Student: The target is a phage tail assembly protein from Pseudomonadota, possibly just one domain of it: MDITLKHPVKLATGQTIGKVTLRRPKVKDLKAAQRVSDKAEEQELALIALLAGLTPEDIEELDLADYKAIAESFRAMLDTQG

The starting nanobody, numbered sequentially along its chain, is: QVQLQESGGGLVQAGDSLRLSCTTSGSSVRYYNMGWFRQAPGEEREFGASISIFGTTEYADSVKGRFTISRDNAKNTVYLQMNSLKAEDTAVYYCAAAVMAGSSRLGLADYWGQGTQVTVSS

The predicted pose of the binder on its target:
């Protein structure tokens, strides 16, 4: 699932991206994210970073509106029809 | 569109317990970070409790140890169990649903209920 960024972001590598691609989450991804912190916002951020193939620090640099759009897309991936 | 409806409010005495319910329609409660906020007369709405899509809970210091948030996905409902109620807990209690997790971001919640009054008399 591709999310086009309204505000392109410069990654720690120096690369600027205008798009984030999320793969579908697996159970192991949820477990890995839960181990990062006992705080829900950090668990969510870690999961998004993992699914995007980015670091949590890179995700932290996103415009908040773009982060919200990514979070909406993640939620939609879990909300299967039916 | 997600609709939230609170119930279970009322008038109780200090020391009593009360359980609030928030039923969602239009989507499943399991896909949202859910929370309870409250607003006392003349004050701003303040965070009370939250439960994330991961099941992780957070509480304001003023209610920690007395309030418990829980989620029943089968009933599409979130609960707030309020024990050892104090007069300072008197407020309108609002259910909120958000895409983003975390108590600081739940104040930017996407959906709000109409509120249910809780009055705690001394």
């Amino acid at each position: 699932m591709d999310i086009t960024l309204k505000h392109p972001v410069k990654l720690a590598t120096g690369q600027t991206i205008g798009k984030v691609t999320l793969r579908r989450p697996k159970v192991k991804d949820l477990k890995a994210a839960q181990r990062v912190s006992d705080k829900a916002e950090e668990q969510e951020l870690a999961l998004i970073a993992l699914l995007a193939g980015l670091t949590p620090e890179d995700i932290e640099e996103l415009d908040l509106a773009d982060y919200k759009a990514i979070a909406e897309s993640f939620r939609a991936m879990l909300d299967t029809q039916g | 569109q997600v609709q939230l409806q609170e119930s279970g409010g009322g008038l109780v005495q200090a020391g009593d317990s009360l359980r609030l319910s928030c039923t969602t329609s239009g989507s499943s409660v399991r896909y949202y970070n859910m929370g309870w906020f409250r607003q006392a007369p003349g004050e701003e709405r303040e965070f009370g409790a939250s439960i994330s899509i991961f099941g992780t809970t957070e509480y304001a210091d003023s209610v920690k140890g007395r309030f418990t948030i829980s989620r029943d996905n089968a009933k599409n409902t979130v609960y707030l169990q309020m024990n050892s109620l104090k007069a300072e807990d008197t407020a309108v209690y609002y259910c909120a649903a958000a895409v983003m997790a975390g108590s600081s971001r739940l104040g930017l919640a996407d959906y709000w209920g109409q509120g249910t009054q809780v009055t705690v008399s001394s």

Tutor: Every structure and binding outcome here comes from prediction, and nothing is measured.

Student: The first step is p.Phe54Gln, in the binder's CDR2. What happens?

Tutor: Phe54 rests against the target's Leu30, Gln43, Glu44 and Leu47. The variant scores below the starting design, which remains our template, the best so far. The binder shifts, and Gln54 only grazes target Ala40. A polar amide probably suits this leucine-lined patch poorly.

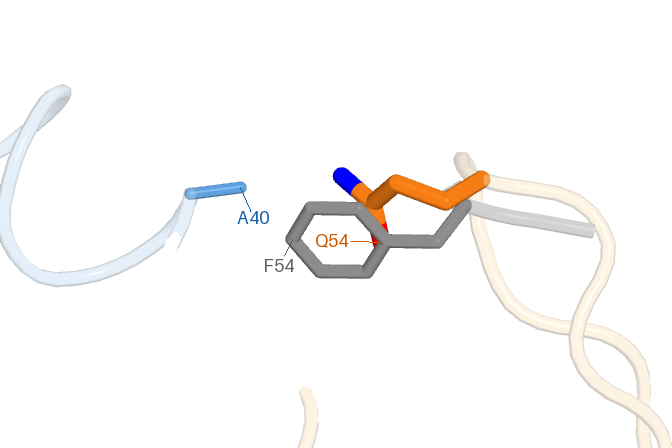
The p.Phe54Gln replacement near target Ala40, with the old binder overlaid on the new pose; in close-ups, old side chains are gray, new ones orange and target residues blue. Throughout, dashed lines are the polar contacts of just the one model drawn; the text goes by what most predictions agree on, which may be fewer bonds.

Student: What about p.Ala101Asn, in CDR3?

Tutor: Ala101 sits against target Ala40 and Glu44, and its backbone hydrogen-bonds to Glu44. The replacement is predicted to destabilize the complex severely. No reliable binding arrangement emerges, perhaps because there is room for little more than a methyl group.

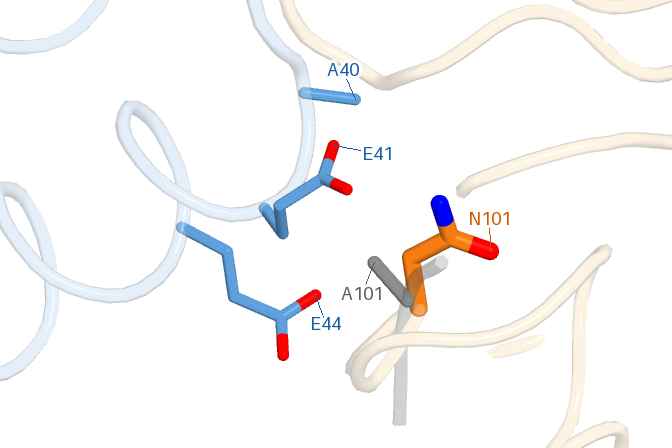
The p.Ala101Asn replacement with target Ala40, Glu41 and Glu44.

Student: And p.Ser52Asp, in CDR2?

Tutor: Ser52 just brushes target Ala40. The aspartate variant is a far poorer predicted binder, with no dependable placement. Extra bulk or a charge near the target's acidic Glu41 and Glu44 could be responsible.

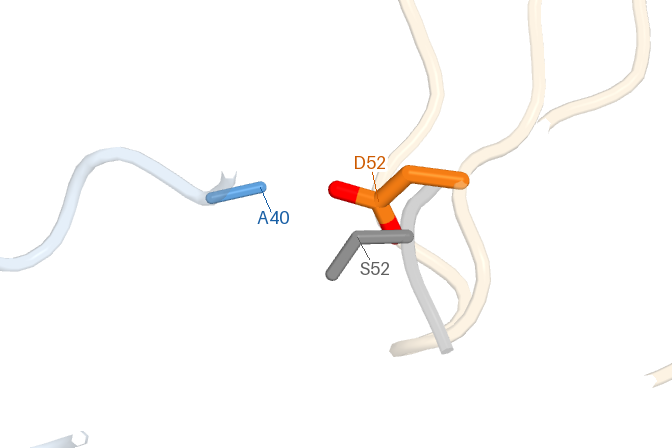
The p.Ser52Asp replacement beside target Ala40.

Student: How does p.Tyr32Phe/p.Ser52Met fare?

Tutor: Tyr32, in CDR1, leans on target Arg75 and hydrogen-bonds to it, while Ser52 lies by Ala40. The modelled interface deteriorates, and the binder's position becomes uncertain. Losing the tyrosine hydroxyl or crowding position 52 might each contribute.

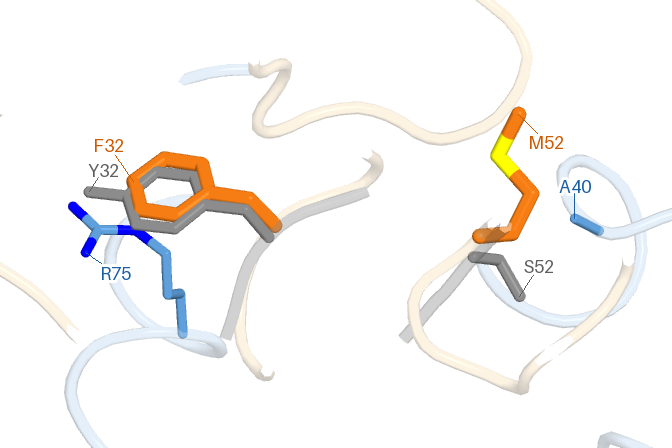
The p.Tyr32Phe/p.Ser52Met replacements with target Ala40 and Arg75.

Student: Next is p.Tyr32Glu/p.Ala101His.

Tutor: These residues meet target Arg75 and the Ala40–Glu44 stretch, respectively. The pair scores far below the template, again without a trustworthy pose. Histidine fits the idea that position 101 is cramped, but the glutamate may share the blame.

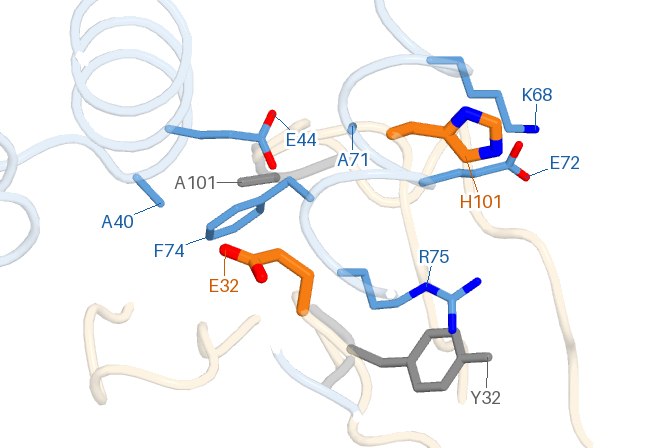
The p.Tyr32Glu/p.Ala101His variant overlaid on the earlier pose, with target residues including Ala40, Glu44 and Arg75.

Student: What does p.Phe54Leu/p.Gly102Ala do?

Tutor: Phe54 still covers the patch around target Leu30 and Leu47, and Gly102 in CDR3 skims Glu41. The modelled interface improves, so this becomes the template. Leu54 retains the Leu47 contact and forms a backbone hydrogen bond with target Gln34. Ala102 remains peripheral, while Ala101 now meets Glu41. The binder gives up Tyr32's hydrogen bond to Arg75 and Ile53's contact with Phe74, but Asp110 no longer sits near the like-charged Glu72. Leucine may fit more easily and alanine may steady its loop, though neither can be credited separately.

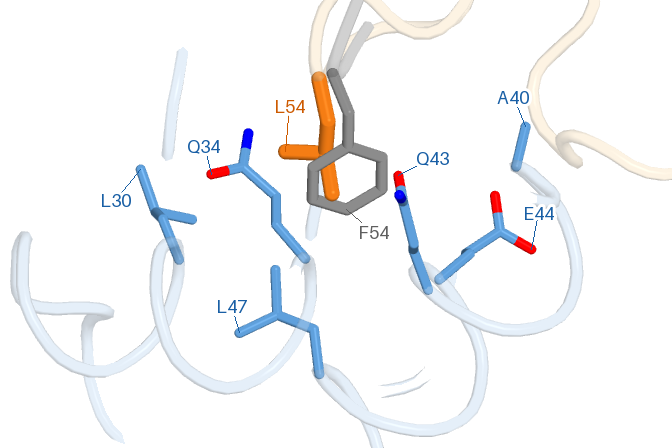
The p.Phe54Leu replacement with target residues including Leu30, Gln34 and Leu47.

Student: Then comes p.Tyr31Thr, in CDR1.

Tutor: Tyr31 lies against target Leu78 and Asp79 and hydrogen-bonds to the Leu78 backbone. The replacement is expected to enhance affinity and is carried forward. Thr31 touches both residues but hydrogen-bonds to target Arg75. Binder Arg30 takes over the bond to Leu78, and Ile53 regains target Phe74. The shorter side chain seems to let the loop settle against the end of this helix.

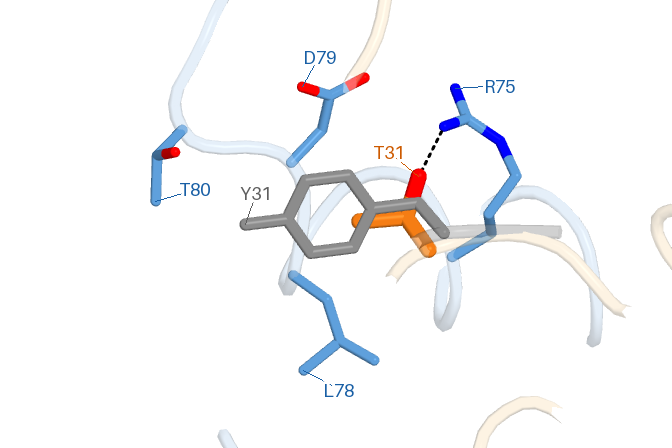
The p.Tyr31Thr replacement with target Arg75, Leu78, Asp79 and Thr80.

Student: What about p.Tyr32Asp?

Tutor: Tyr32 now rests on target Arg75 without a hydrogen bond. The variant scores far below the template. Asp32 does form a salt bridge with Arg75, but the binder shifts. Its Ser27 loses a hydrogen bond to target Asp79, Thr31 leaves Leu78, and Ile53 slides from Phe74 to Leu78. The charge pair apparently cannot replace the ring's broad support.

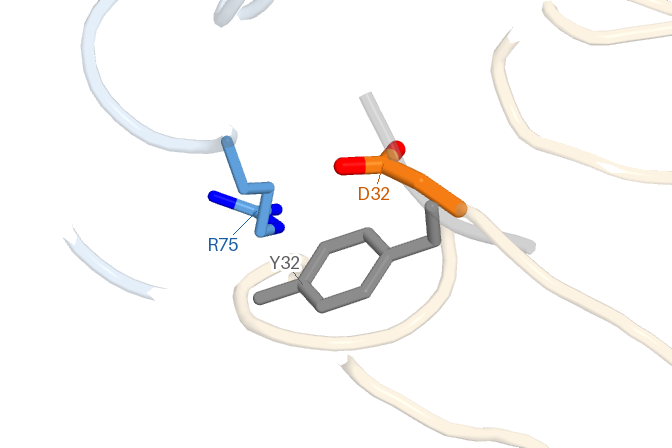
The p.Tyr32Asp replacement beside target Arg75.

Student: And p.Tyr32Asn/p.Leu54Ile?

Tutor: Tyr32 supports target Arg75, while Leu54 contacts Gln34 and Leu47 and has its backbone bond to Gln34. Together the replacements make a poorer predicted binder. Asn32 hardly reaches Arg75, and Ile54 touches Gln34 and Gln43 but loses Leu47 and the bond. Binder Ser27 and Thr31 also lose hydrogen bonds. The missing ring or isoleucine's earlier branch point could each disturb the fit.

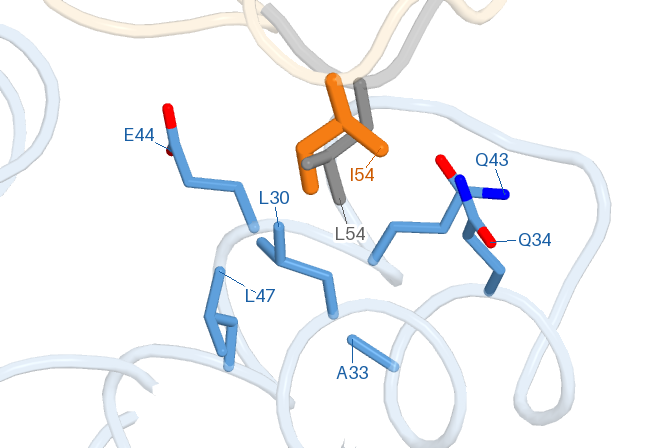
The p.Leu54Ile replacement with target residues including Gln34, Gln43 and Leu47.

Student: How does p.Leu106Arg, in CDR3, compare?

Tutor: Leu106 has no lasting contact with the target. The variant scores about level with the template, which stays. Arg106 forms a salt bridge with target Glu41, and binder Glu58 bonds to the Ala40 backbone, but binder Arg105 loses its own bridge to Glu41. One arginine seems simply to displace the other.

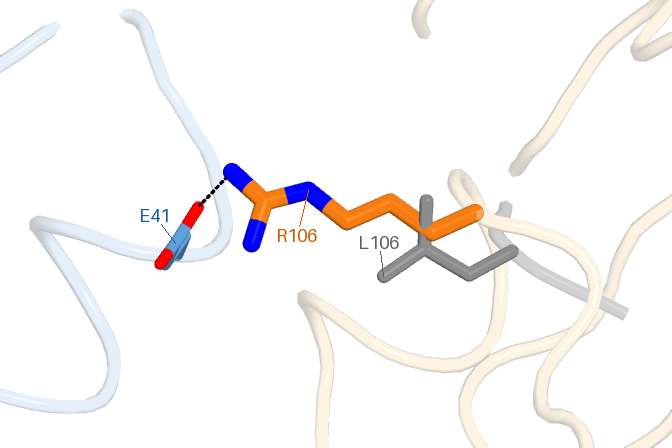
The p.Leu106Arg replacement beside target Glu41.

Student: Next, p.Ser28Thr/p.Ser52Phe.

Tutor: Ser28, in CDR1, lightly touches target Asp79 and Gln81, and Ser52 does the same at Ala40. This pair is expected to reduce affinity. Phe52 presses against Ala40 and Thr28 still grazes Asp79, but binder Ser27 loses its bond to Asp79. Every variant with a larger residue at 52 so far falls behind, suggesting limited space, although Thr28 could matter here too.

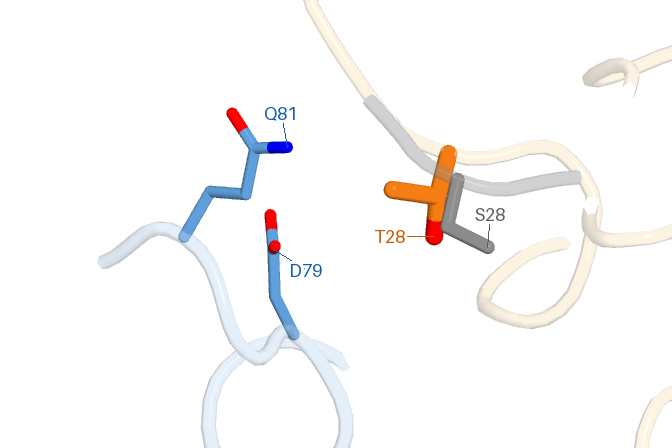
The p.Ser28Thr replacement with target Asp79 and Gln81.

Student: What happens with p.Ser104Ala, in CDR3?

Tutor: Ser104 makes no consistent contact with the target. The replacement is predicted to stabilize the complex, and it joins the template. Ala104 makes none either, so the contacts don't explain the gain. An effect on loop shape is only a guess.

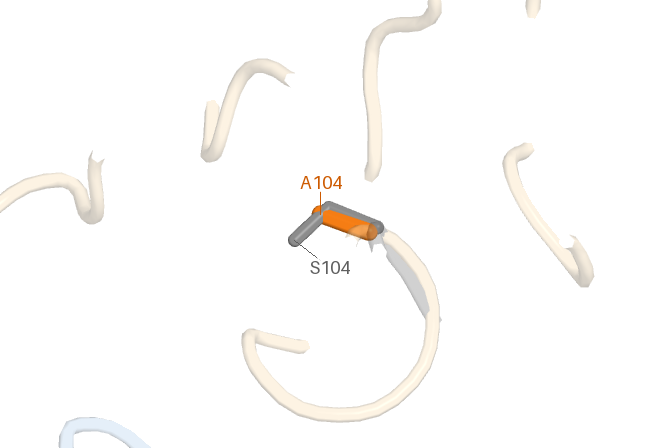
The p.Ser104Ala replacement, with no target residue near enough to draw.

Student: And p.Met100Thr, in the same loop?

Tutor: Met100 lies against target Tyr67 and Lys68. Predicted binding is essentially unchanged, so methionine stays. Thr100 keeps both contacts, and binder Val99 adds one with Lys68. This surface apparently doesn't need methionine's length.

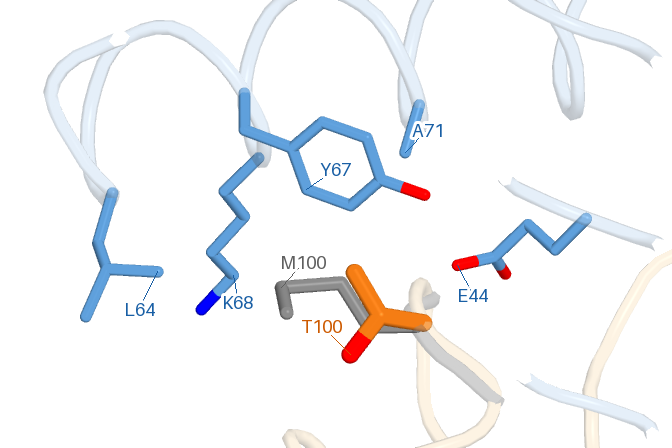
The p.Met100Thr replacement with target residues including Tyr67 and Lys68.

Student: What about p.Leu54Tyr?

Tutor: Leu54 now nestles against target Gln34, Gln43 and Leu47, with its backbone bond to Gln34. The modelled interface deteriorates. Tyr54 keeps that bond and touches Gln43, Glu44 and Leu47, while binder Ser28 gains a backbone bond to target Asp79. The contacts offer no clear explanation, though a large ring with a polar tip may fit less comfortably.

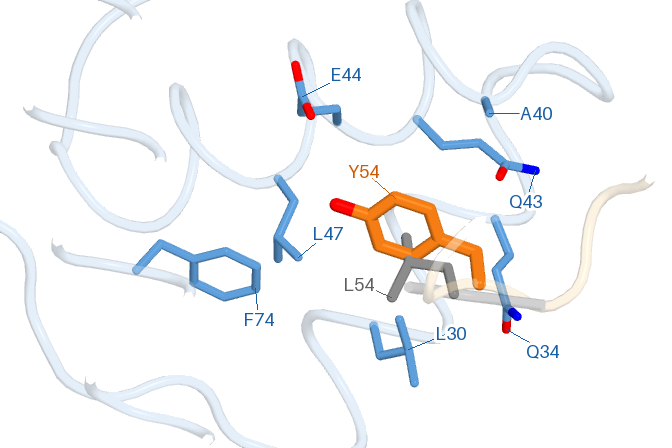
The p.Leu54Tyr replacement with target residues including Gln34, Gln43, Glu44 and Leu47.

Student: How does p.Ala102Glu turn out?

Tutor: Ala102 now sits against target Glu41. The variant is a comparable predicted binder, and the template stands. Glu102 brings a like charge near Glu41, and binder Ala101 loses contact with that residue. Exposure to water may soften the repulsion.

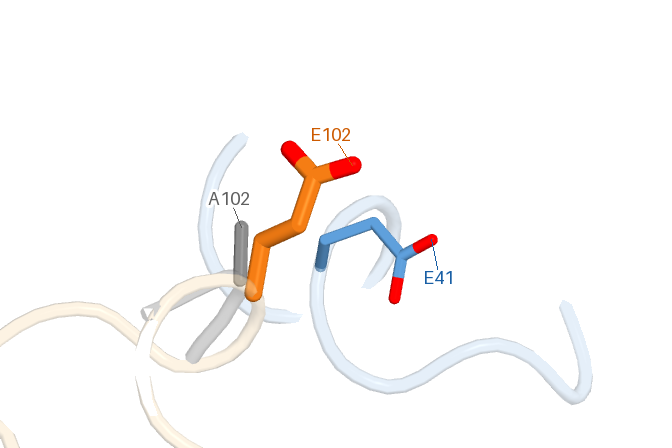
The p.Ala102Glu replacement beside target Glu41.

Student: Now p.Thr56Ile/p.Asp110Asn.

Tutor: Thr56, in CDR2, contacts target Ala40 and hydrogen-bonds to Gln43. Asp110, in CDR3, forms a salt bridge with target Lys68. The pair is expected to reduce affinity sharply. Ile56 touches Asp38, Ala40 and Gln43 but has no hydroxyl to bond with, and neutral Asn110 only brushes Lys68. Binder Ile53 also loses Phe74, and Leu54 its bond to Gln34. Removing polar anchors is the likely cost, though their shares can't be separated.

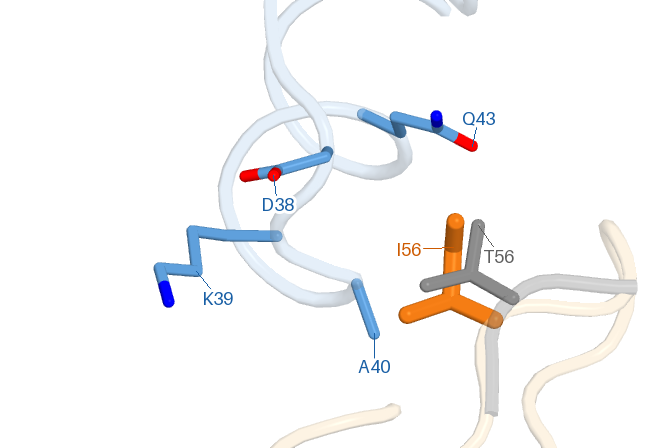
The p.Thr56Ile replacement with target Asp38, Lys39, Ala40 and Gln43.

Student: What does p.Arg105His do?

Tutor: Arg105, in CDR3, has its salt bridge with target Glu41. The modelled interface holds about steady, and the replacement isn't adopted. His105 makes only glancing contact with Glu41, and binder Ala102 loses its hold there. The bridge therefore seems to contribute little.

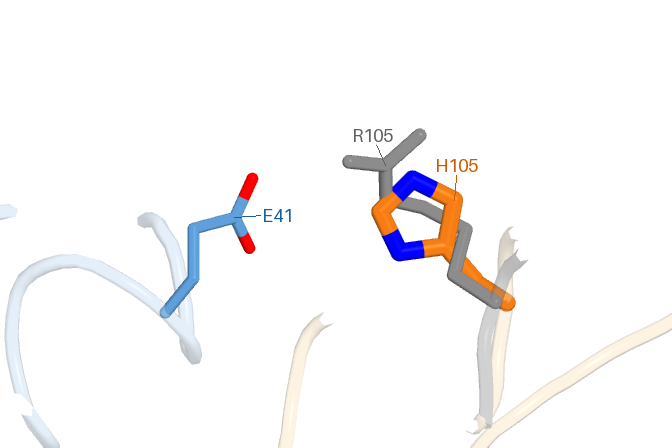
The p.Arg105His replacement beside target Glu41.

Student: And p.Met100Thr/p.Leu106Arg together?

Tutor: Met100 meets target Tyr67 and Lys68, while Leu106 has no stable partner. The combination scores much the same as the template. Thr100 preserves those contacts, Arg106 again takes Glu41 from Arg105, and binder Glu58 bonds to the Ala40 backbone. Each replacement behaves as it does alone, and neither is kept.

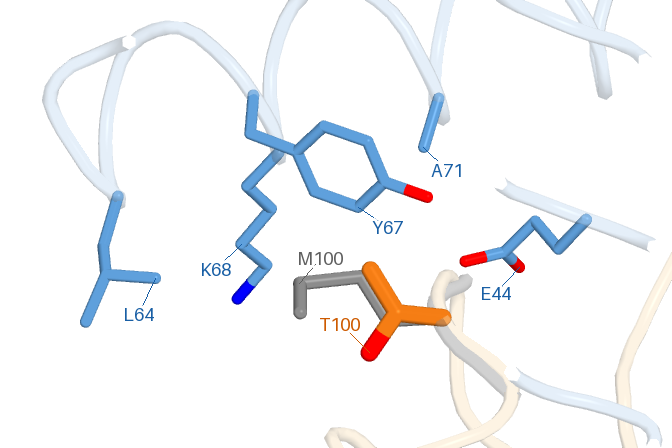
The p.Met100Thr replacement with target residues including Leu64, Tyr67 and Lys68.

Student: Which design is best overall?

Tutor: The one carrying p.Tyr31Thr/p.Phe54Leu/p.Gly102Ala/p.Ser104Ala. It is a far better predicted binder than the start, with a confidently modelled interface.

Its sequence is: QVQLQESGGGLVQAGDSLRLSCTTSGSSVRTYNMGWFRQAPGEEREFGASISILGTTEYADSVKGRFTISRDNAKNTVYLQMNSLKAEDTAVYYCAAAVMAASARLGLADYWGQGTQVTVSS

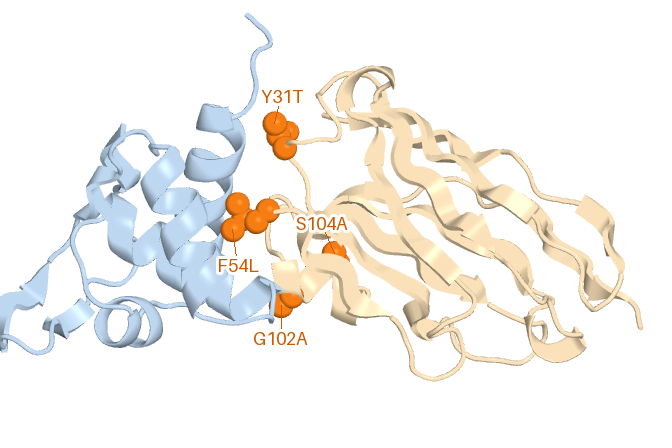
The final complex, with the target pale blue, the binder pale orange and side chains differing from the start shown as orange spheres.

Student: So what does this target want from a binder?

Tutor: Around target Arg75, Leu78 and Asp79, the predictions favor a compact hydrogen-bonding threonine at binder position 31 and tyrosine at 32, supported by bonds from Ser27 and Arg30. Against target Gln34, Gln43 and Leu47, they favor leucine at 54, with Ile53 reaching Phe74 nearby. Close to target Ala40 and Glu44, they favor small residues, Ser52 and Ala101.

Binder Thr56 and Asp110 look worth keeping as polar partners for target Gln43 and Lys68, although they are only changed together. Val99 and either methionine or threonine at 100 cover the target helix from Tyr67 to Glu72, and alanine is preferred at 104 for reasons that remain unclear.

The predictions argue against enlarging 52 or 101, putting glutamine or tyrosine at 54, and trading Tyr32's ring for a salt bridge. Rearranging charges around target Glu41 from binder positions 102, 105 or 106 brings no expected gain.